The target is Csm2, a small subunit of type III-A CRISPR interference complexes, here from a Eubacteriales bacterium. The sequence used may represent a single domain.

Target sequence: MVLEKTNYVDKAEDVVSELVRDKEGKLLLTTTKIRSLLSMVSTIYNEVLHYPSDKLNEDIVERLKYLKMRFAYEAGREDNNKKEKKNGKKIENPIRNLIRVAEIFETIEWIGDDKQRCILFCKYMESIVAYHKFYGGKD

Starting minibinder, 63 residues: SLVEELKKAVAKKLKEEPKGTAEKMFKVYKKLIKKAEDEEEVEALFKVMDKALDEYWEIIQNQ

Predicted starting complex, target first:
């Protein structure tokens, strides 16, 4: 997805509005389930914010590739939680749902080695967390 | 056992050049998790992989 200074906050709110909810309207996603991923995003943001070039070095690009794979790992791990499937109904797991709705893999690919795009991605992810908490997302 | 096989593979890969190591570990993990026979073995593989990925993150943070 293409993020811009003028739209990433609104896109983040739209993402949260589309996340899977239970029958009572509560968000299935918890910040506990994605805490390590959010910590990695924050770490990348802190390094990239004042990076002295418009193009990120190979080490930072590798961290973005690792982040993408870590999202994939956590989504697959969540598929194996024995209590997440109810009564034969197929409910998309909340991590896979987040990845799809927020277009996380596509957005990481869109960053490439671009500093400003990376900053926008990190701010977008932080905005998603903020709206998740605002709309009653549990820790 | 599958758990010991994963432990050996990730330990070996974490000693190699950091570039691309996470992908290599994930490929091994994906093969082994499909062979797991019960929930206890799955959880043990998760714990090994969680530790390996956290260790890898620490390594690449110091690059």
């Amino acid at each position: 997805m293409v993020l811009e200074k003028t739209n990433y906050v609104d896109k983040a709110e739209d993402v949260v509005s589309e996340l899977v909810r239970d029958k009572e309207g509560k968000l299935l996603l918890t910040t506990t389930k994605i805490r390590s991923l959010l910590s990695m995003v924050s770490t990348i943001y802190n390094e990239v914010l004042h990076y002295p070039s418009d193009k990120l070095n190979e080490d930072i690009v590798e961290r973005l590739k690792y982040l993408k794979m870590r999202f994939a790992y956590e989504a697959g791990r969540e598929d194996n939680n024995k209590k997440e499937k109810k009564n034969g109904k197929k409910i998309e797991n909340p991590i896979r749902n987040l990845i799809r709705v927020a277009e996380i893999f596509e957005t990481i690919e869109w960053i490439g080695d671009d500093k400003q795009r990376c900053i926008l991605f990190c701010k977008y992810m932080e905005s998603i967390v903020a709206y998740h908490k605002f709309y009653g997302g549990k820790d | 056992s599958l758990v010991e096989e994963l432990k050996k593979a990730v330990a070996k890969k974490l000693k190699e050049e950091p570039k691309g190591t996470a992908e290599k570990m994930f490929k091994v993990y994906k093969k082994l998790i499909k062979k797991a026979e019960d929930e206890e073995e799955v959880e043990a593989l998760f714990k090994v992989m969680d530790k390996a990925l956290d260790e890898y993150w620490e390594i690449i943070q110091n690059q």

The site is a helical surface where the target's Tyr66, Met69 and Tyr73 lie among charged residues, including Glu62, Arg63, Arg70 and Arg77. The binder meets it with helices 2 and 3 and the loop before helix 2. Every structure and outcome here is computed, and none is measured in a laboratory. Each trial makes replacements in the current lead, initially the starting design.

## Trial 1: positions 18, 29 and 53

Carrying Pro18 to Thr, Tyr29 to Phe and Leu53 to Phe, the binder is predicted to be far weaker than the current lead. Originally, Pro18 grazes the target's Glu62, Tyr29 rests on its Tyr73, and Leu53 lies against its Tyr66, Arg70 and Tyr73. The variant has no reliable placement, and no single replacement can be blamed.

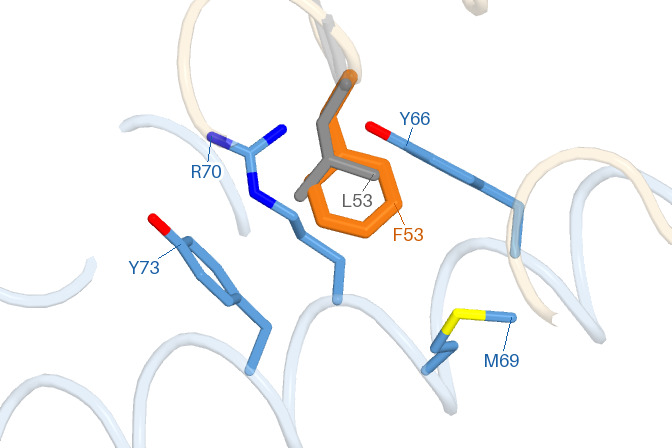
Leu53 to Phe overlaid on the lead's pose near target Tyr66, Met69, Arg70 and Tyr73, with the old side chain gray, the new one orange and target residues blue. Here and below, any dashes link polar atoms that lie close in one sampled model; the text counts only contacts that most of the models share.

## Trial 2: position 26

Phe26 to Ala reduces the modelled affinity. The ring in helix 2 covers the target's Met69, Ala72 and Tyr73, whereas alanine reaches only Met69. A methyl group is probably too small for this hydrophobic patch.

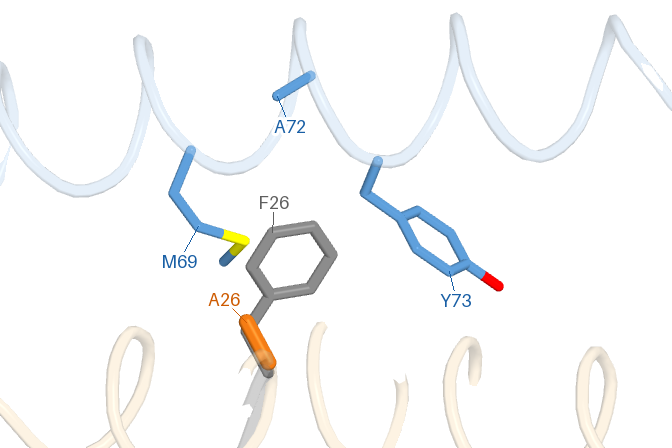
Phe26 to Ala beside target Met69, Ala72 and Tyr73.

## Trial 3: positions 20, 22 and 54

Following Gly20 to Ser, Ala22 to Gly and Asp54 to Gly, predicted affinity falls sharply. In the lead, Gly20 brushes the target's Glu62, Ala22 contacts its Tyr66, and Asp54 forms a salt bridge with its Arg70. No dependable pose remains. The new glycines may destabilize helices 2 and 3, although the effects cannot be separated.

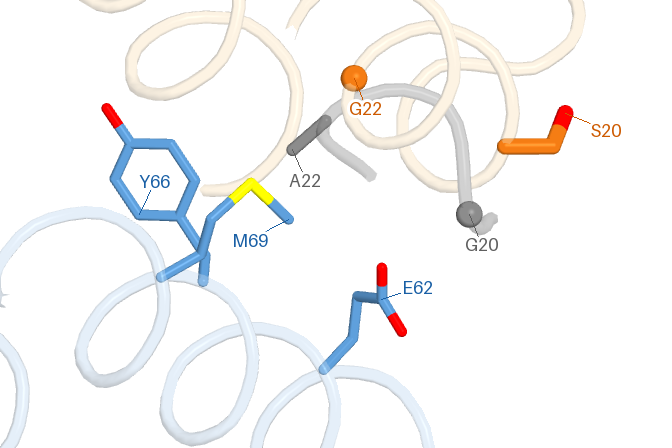
Ala22 to Gly and Gly20 to Ser overlaid on the lead's pose near target Glu62, Tyr66 and Met69.

## Trial 4: position 43

With Glu43 to Trp, the binder is expected to bind much less strongly. This helix 3 glutamate only skims the target's Arg77, yet the variant cannot be placed with confidence. Exchanging an acid for a bulky ring near arginine may be unfavorable, but so slight a contact hardly explains the loss.

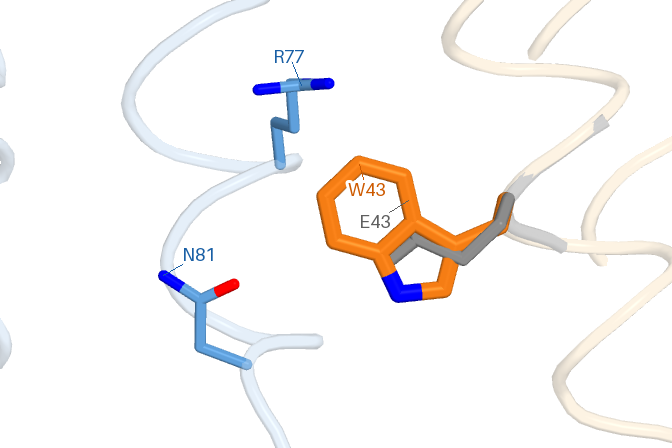
Glu43 to Trp overlaid on the lead's pose near target Arg77 and Asn81.

## Trial 5: positions 19, 56 and 57

Lys19 to His, Tyr56 to Phe and Trp57 to Asp together produce predicted binding about equivalent to the current lead's. His19 trades a salt bridge with the target's Glu58 for hydrogen bonds to its Asp59 and Glu62. Phe56 stays on target Tyr66 but lacks the hydroxyl that bonded to Glu62.

Trp57 had spread across the target's Met40, Thr43, Ile44, Arg63 and Tyr66. Asp57 instead hydrogen-bonds to Tyr66 and pairs with Arg70. New polar contacts may offset the lost packing, and the lead is retained.

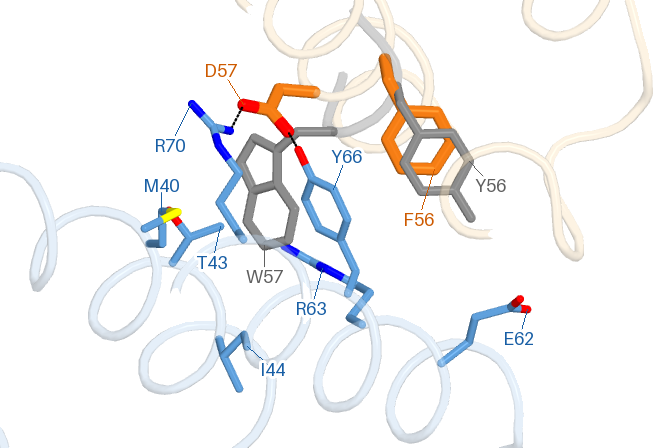
Trp57 to Asp and Tyr56 to Phe among target Met40, Thr43, Ile44, Glu62, Arg63, Tyr66 and Arg70.

## Trial 6: position 39

The Glu39 to Asn variant falls far short of the current lead in computed binding and has no reliable pose. Glu39, in helix 3, makes no lasting contact with the target, so the contacts leave this result unexplained.

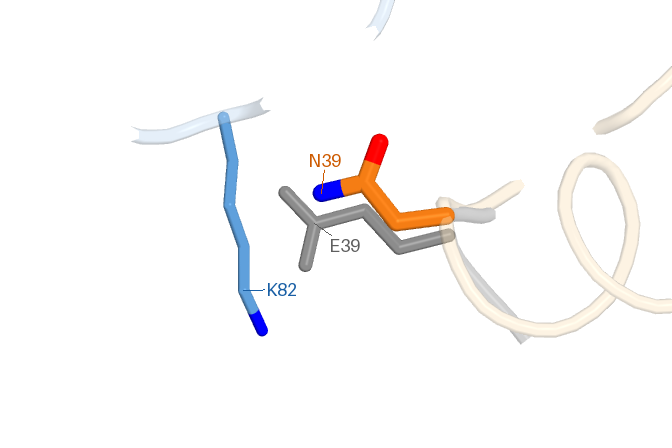
Glu39 to Asn overlaid on the lead's pose near target Lys82.

## Trial 7: position 53

Carrying Leu53 to Arg, the binder is predicted to be weaker. Leucine sits among the target's Tyr66, Arg70 and Tyr73. The variant docks differently, with Arg53 meeting target Ser42, Tyr45 and Asn46 and forming a salt bridge with Glu126. A positive charge probably suits the original niche poorly, since Arg70 borders it.

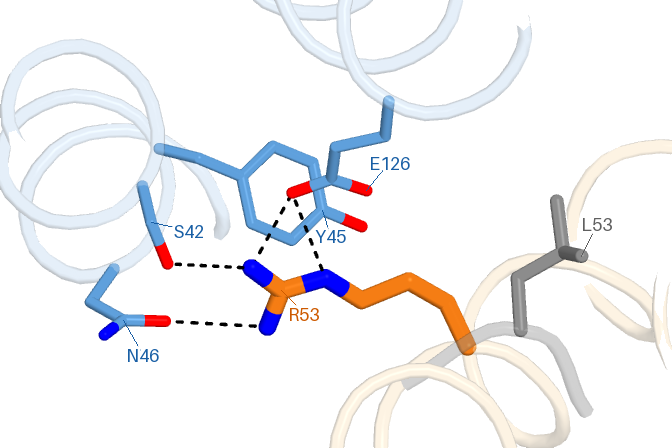
Leu53 to Arg, with the old binder overlaid on the new pose, near target Ser42, Tyr45, Asn46 and Glu126.

## Trial 8: position 46

Phe46 to Gln is roughly neutral for modelled affinity, and the lead stays. Glutamine keeps the backbone hydrogen bond with the target's Tyr73 and the packing against its Arg77, losing only Asn80. A ring appears dispensable at this helix 3 position.

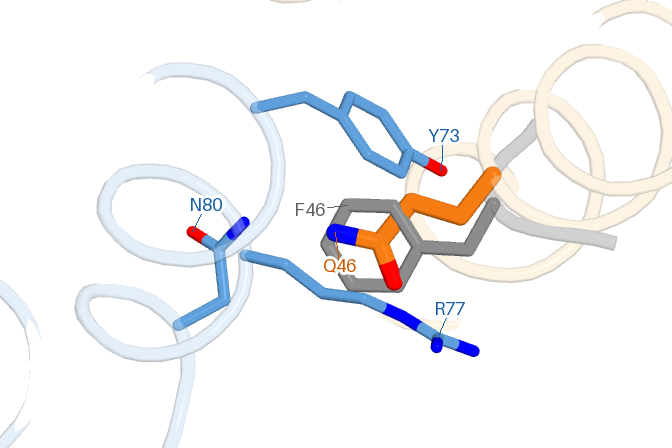
Phe46 to Gln beside target Tyr73, Arg77 and Asn80.

## Trial 9: positions 26, 39 and 50

Following Phe26 to Tyr, Glu39 to Ala and Asp50 to Gly, predicted affinity decreases. Tyr26 retains the target's Met69 and Tyr73 but loses Ala72, and position 39 still makes no steady contact. Gly50 has a backbone hydrogen bond with target Tyr73 but gives up the aspartate's side-chain bond to it and the salt bridge to Arg77. Those losses are a plausible, unisolated cause.

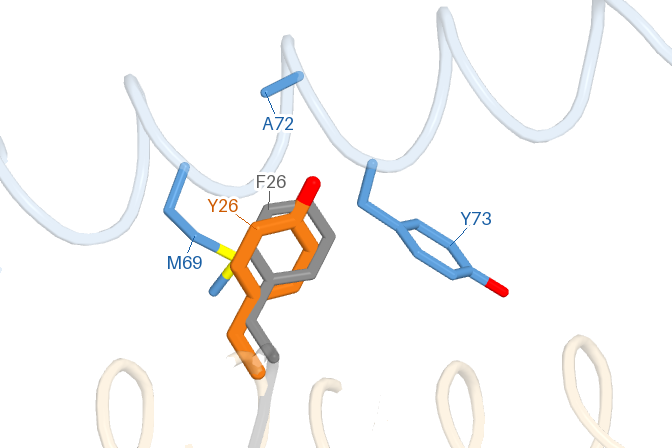
Phe26 to Tyr beside target Met69, Ala72 and Tyr73.

## Trial 10: position 26

With Phe26 to Trp, the binder is expected to bind about as strongly, so phenylalanine stays. Tryptophan covers the same target residues, Met69, Ala72 and Tyr73. Together with the alanine result, this suggests that covering the patch matters and further bulk adds little.

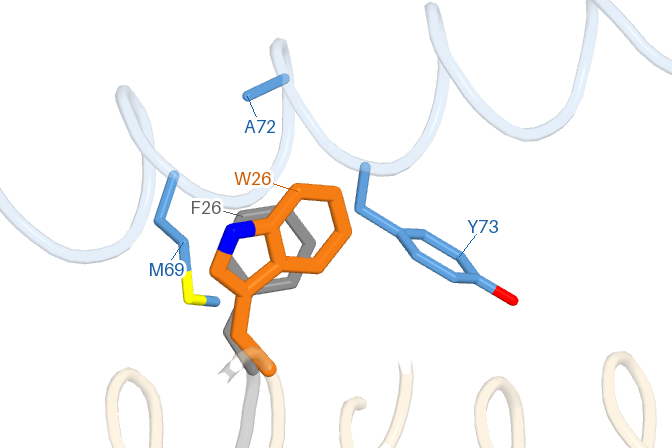
Phe26 to Trp beside target Met69, Ala72 and Tyr73.

## Trial 11: position 49

Met49 to Ser produces much looser predicted binding, with no trustworthy pose. Methionine reaches from helix 3 to the target's Tyr73. Short, polar serine probably cannot supply the same hydrophobic cover for that ring.

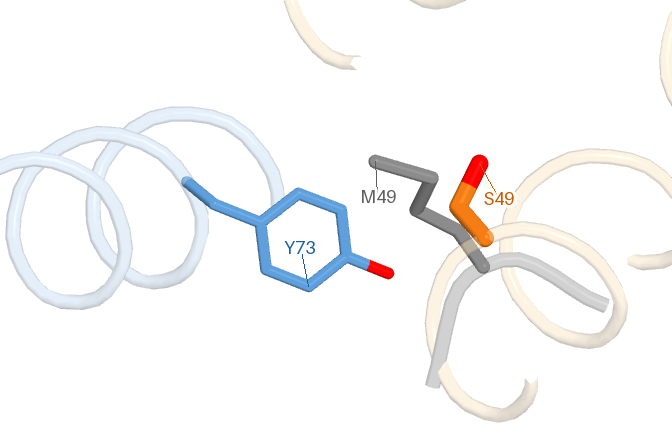
Met49 to Ser beside target Tyr73.

## Trial 12: position 50

The Asp50 to Ile variant greatly underperforms the current lead in computed binding and finds no convincing placement. Despite lying near the target's like-charged Glu74, aspartate hydrogen-bonds to its Tyr73 and pairs with its Arg77. An isoleucine side chain can do neither. As with the earlier glycine, the result suggests that the carboxylate is valuable.

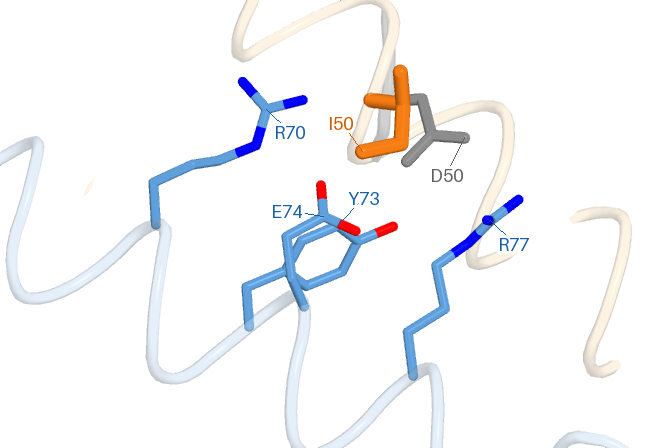
Asp50 to Ile overlaid on the lead's pose near target Arg70, Tyr73, Glu74 and Arg77.

## Trial 13: position 53

Carrying Leu53 to Phe, the binder is predicted to be stronger, and it becomes the current lead. Phenylalanine preserves the backbone hydrogen bond with the target's Tyr66 and the packing on Tyr66, Arg70 and Tyr73, while also reaching Met69. The larger nonpolar ring probably fills this niche better, even though binder Asp54 loses its salt bridge to Arg70 and Trp57 and Ile60 shed some packing.

This replacement also appeared in trial 1, so that loss evidently involved the accompanying changes.

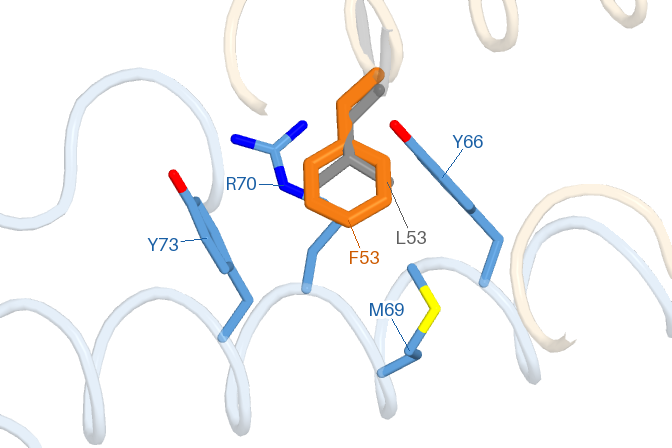
Leu53 to Phe among target Tyr66, Met69, Arg70 and Tyr73.

## Trial 14: position 23

Glu23 to Val strongly reduces the modelled affinity. The helix 2 glutamate makes only marginal contact with the target's Met69. The variant adopts another pose, with valine against target Tyr131 and Phe134. An exposed hydrophobic group may encourage this competing arrangement.

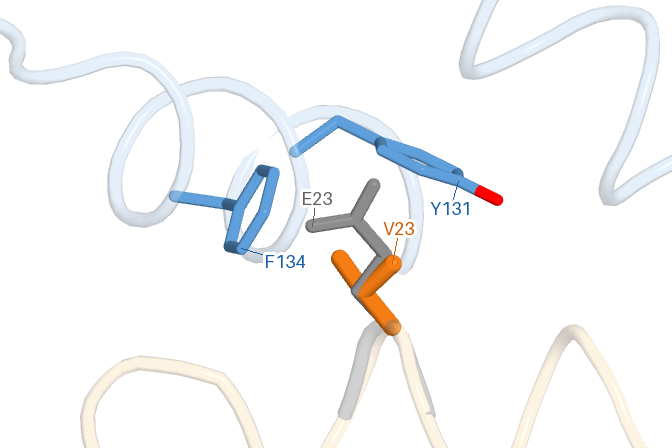
Glu23 to Val, with the old binder overlaid on the new pose, near target Tyr131 and Phe134.

## Trial 15: positions 22, 29 and 46

Following Ala22 to Phe, Tyr29 to Phe and Phe46 to Tyr, predicted affinity increases, and all three enter the current lead. Phe22 rests on the target's Met69, where alanine touched both Tyr66 and Met69. Phe29 stays against target Tyr73.

Tyr46 leaves the target's Asn80 but keeps its other contacts, adds packing on Tyr73, and hydrogen-bonds to the backbone of Gly76 and Arg77. Its hydroxyl offers an attractive explanation, but the credit belongs to the combination.

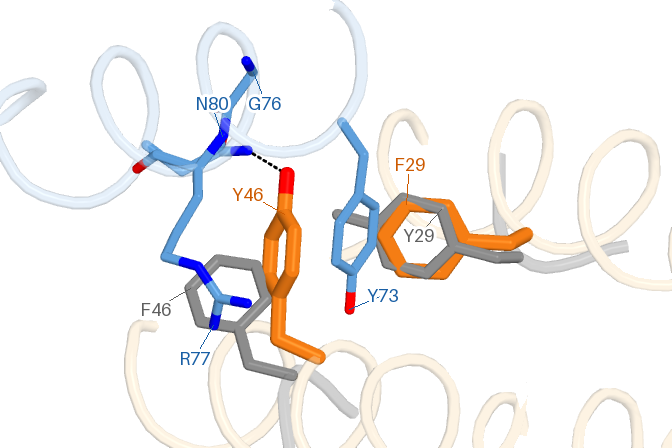
Phe46 to Tyr and Tyr29 to Phe near target Tyr73, Gly76, Arg77 and Asn80.

## Trial 16: position 13

With Lys13 to Ala, the binder is expected to bind about as strongly, and the lead is unchanged. Neither residue steadily contacts the target from this helix 1 position. Small shifts elsewhere, such as binder Lys19 exchanging target Glu62 for Asp59, apparently balance out.

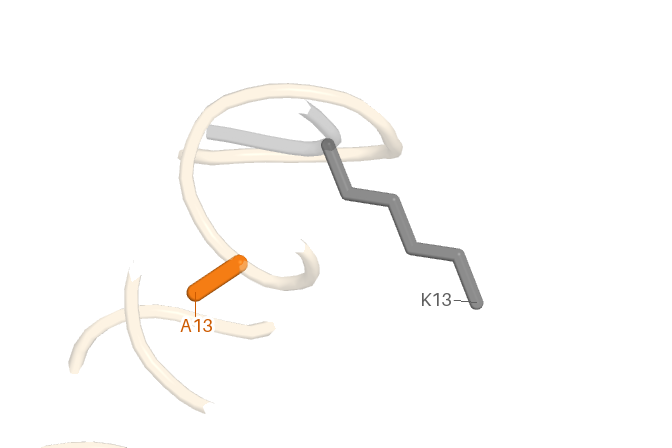
Lys13 to Ala, with the old binder overlaid on the new pose and no target residue close enough to draw.

## Trial 17: position 59

Ile59 to Lys produces tighter predicted binding and is carried forward. Neither side chain has a steady target contact, so the effect is presumably indirect. Binder Gly20 gains a backbone hydrogen bond to the target's Glu62, and Phe22 extends onto Glu62 and Lys65. Binder Lys19 loses its pairing with Glu62 but also moves away from the like-charged Lys65. The contacts do not reveal how a helix 3 replacement causes these shifts.

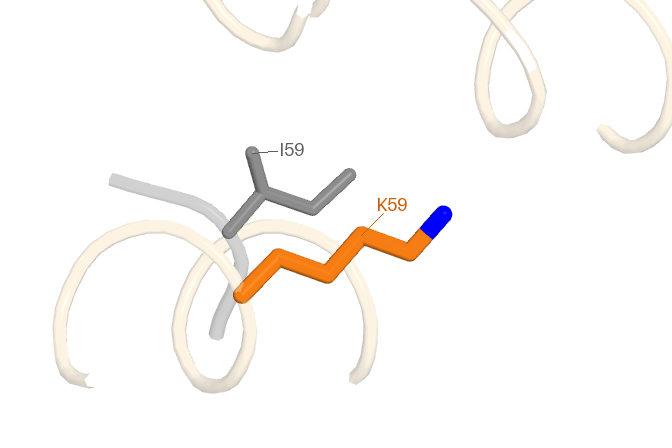
Ile59 to Lys, with no target residue close enough to draw.

## Trial 18: position 22

The Phe22 to Met variant underperforms the current lead in computed binding. Methionine keeps the target's Lys65, Tyr66 and Met69 but loses Glu62. Binder Gly20 also loses its bond to Glu62, while binder Glu23 comes near that like charge. The broad, rigid ring may hold the start of helix 2 in place better than a flexible chain.

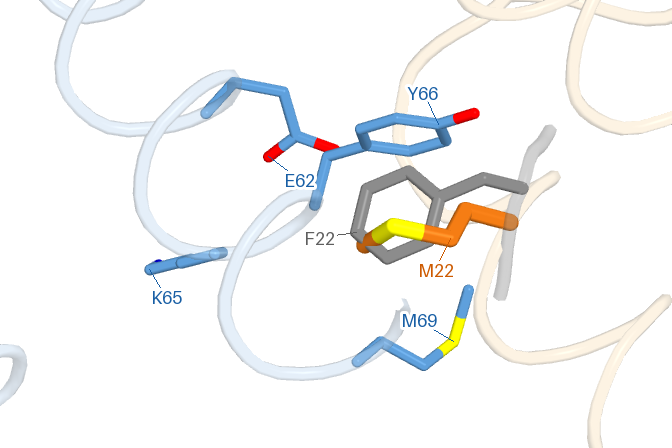
Phe22 to Met among target Glu62, Lys65, Tyr66 and Met69.

## Trial 19: position 18

Carrying Pro18 to His, the binder is predicted to be little different, so proline stays. This loop residue only grazes the target's Glu62, and histidine makes no lasting contact, leaving little to gain or lose.

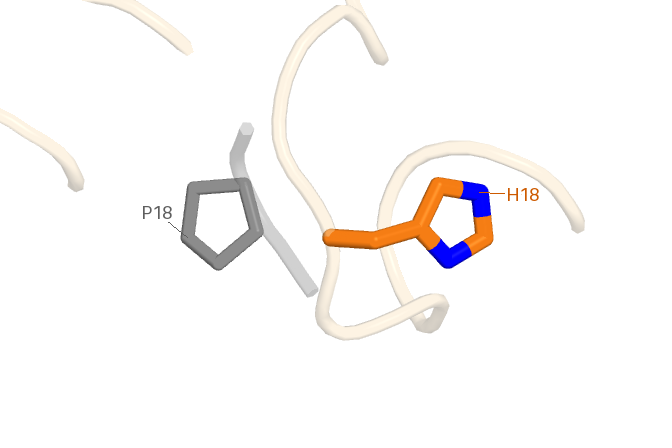
Pro18 to His, with the old binder overlaid on the new pose and no target residue close enough to draw.

## What the target wants from a binder

The best design is the lead from trial 17, which combines Ala22 to Phe, Tyr29 to Phe, Phe46 to Tyr, Leu53 to Phe and Ile59 to Lys. It has a confidently modelled interface and is predicted to bind far better than the starting design.

Final sequence: SLVEELKKAVAKKLKEEPKGTFEKMFKVFKKLIKKAEDEEEVEALYKVMDKAFDEYWEKIQNQ

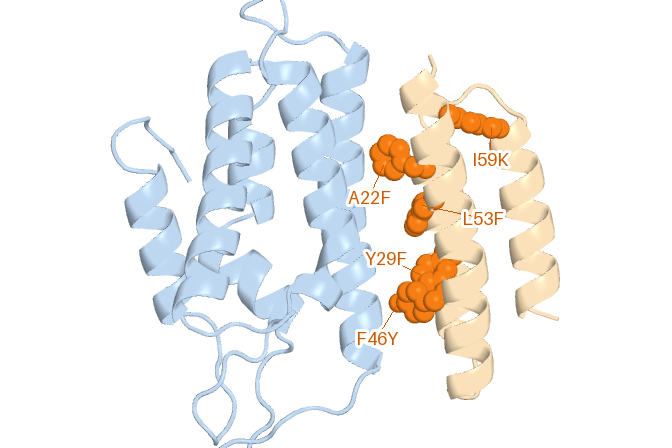
The final complex, with the target pale blue, the binder pale orange and side chains that differ from the start as orange spheres.

The predictions favor large nonpolar side chains over the target's Tyr66, Met69 and Tyr73. In the binder, these are phenylalanine at 22 and 53, phenylalanine or tryptophan at 26, and methionine at 49, with Phe29 also against Tyr73. Near the target's Arg77, they favor aspartate at binder position 50, while position 46 tolerates glutamine and carries tyrosine in the best combination.

At the other end of the site, binder Lys19 pairs with target Glu58, and binder Gly20 and Tyr56 hydrogen-bond to target Glu62. Binder Trp57 packs broadly, though positions 19, 56 and 57 tolerate a joint change. Lysine is favored over isoleucine at 59, despite making no steady contact.

The predictions argue against small residues at binder positions 26 and 49, arginine at 53, and loss of the acid at 50. They also disfavor replacing the peripheral Glu23, Glu39 and Glu43 with valine, asparagine and tryptophan, respectively, so a residue with little target contact is not necessarily free to change.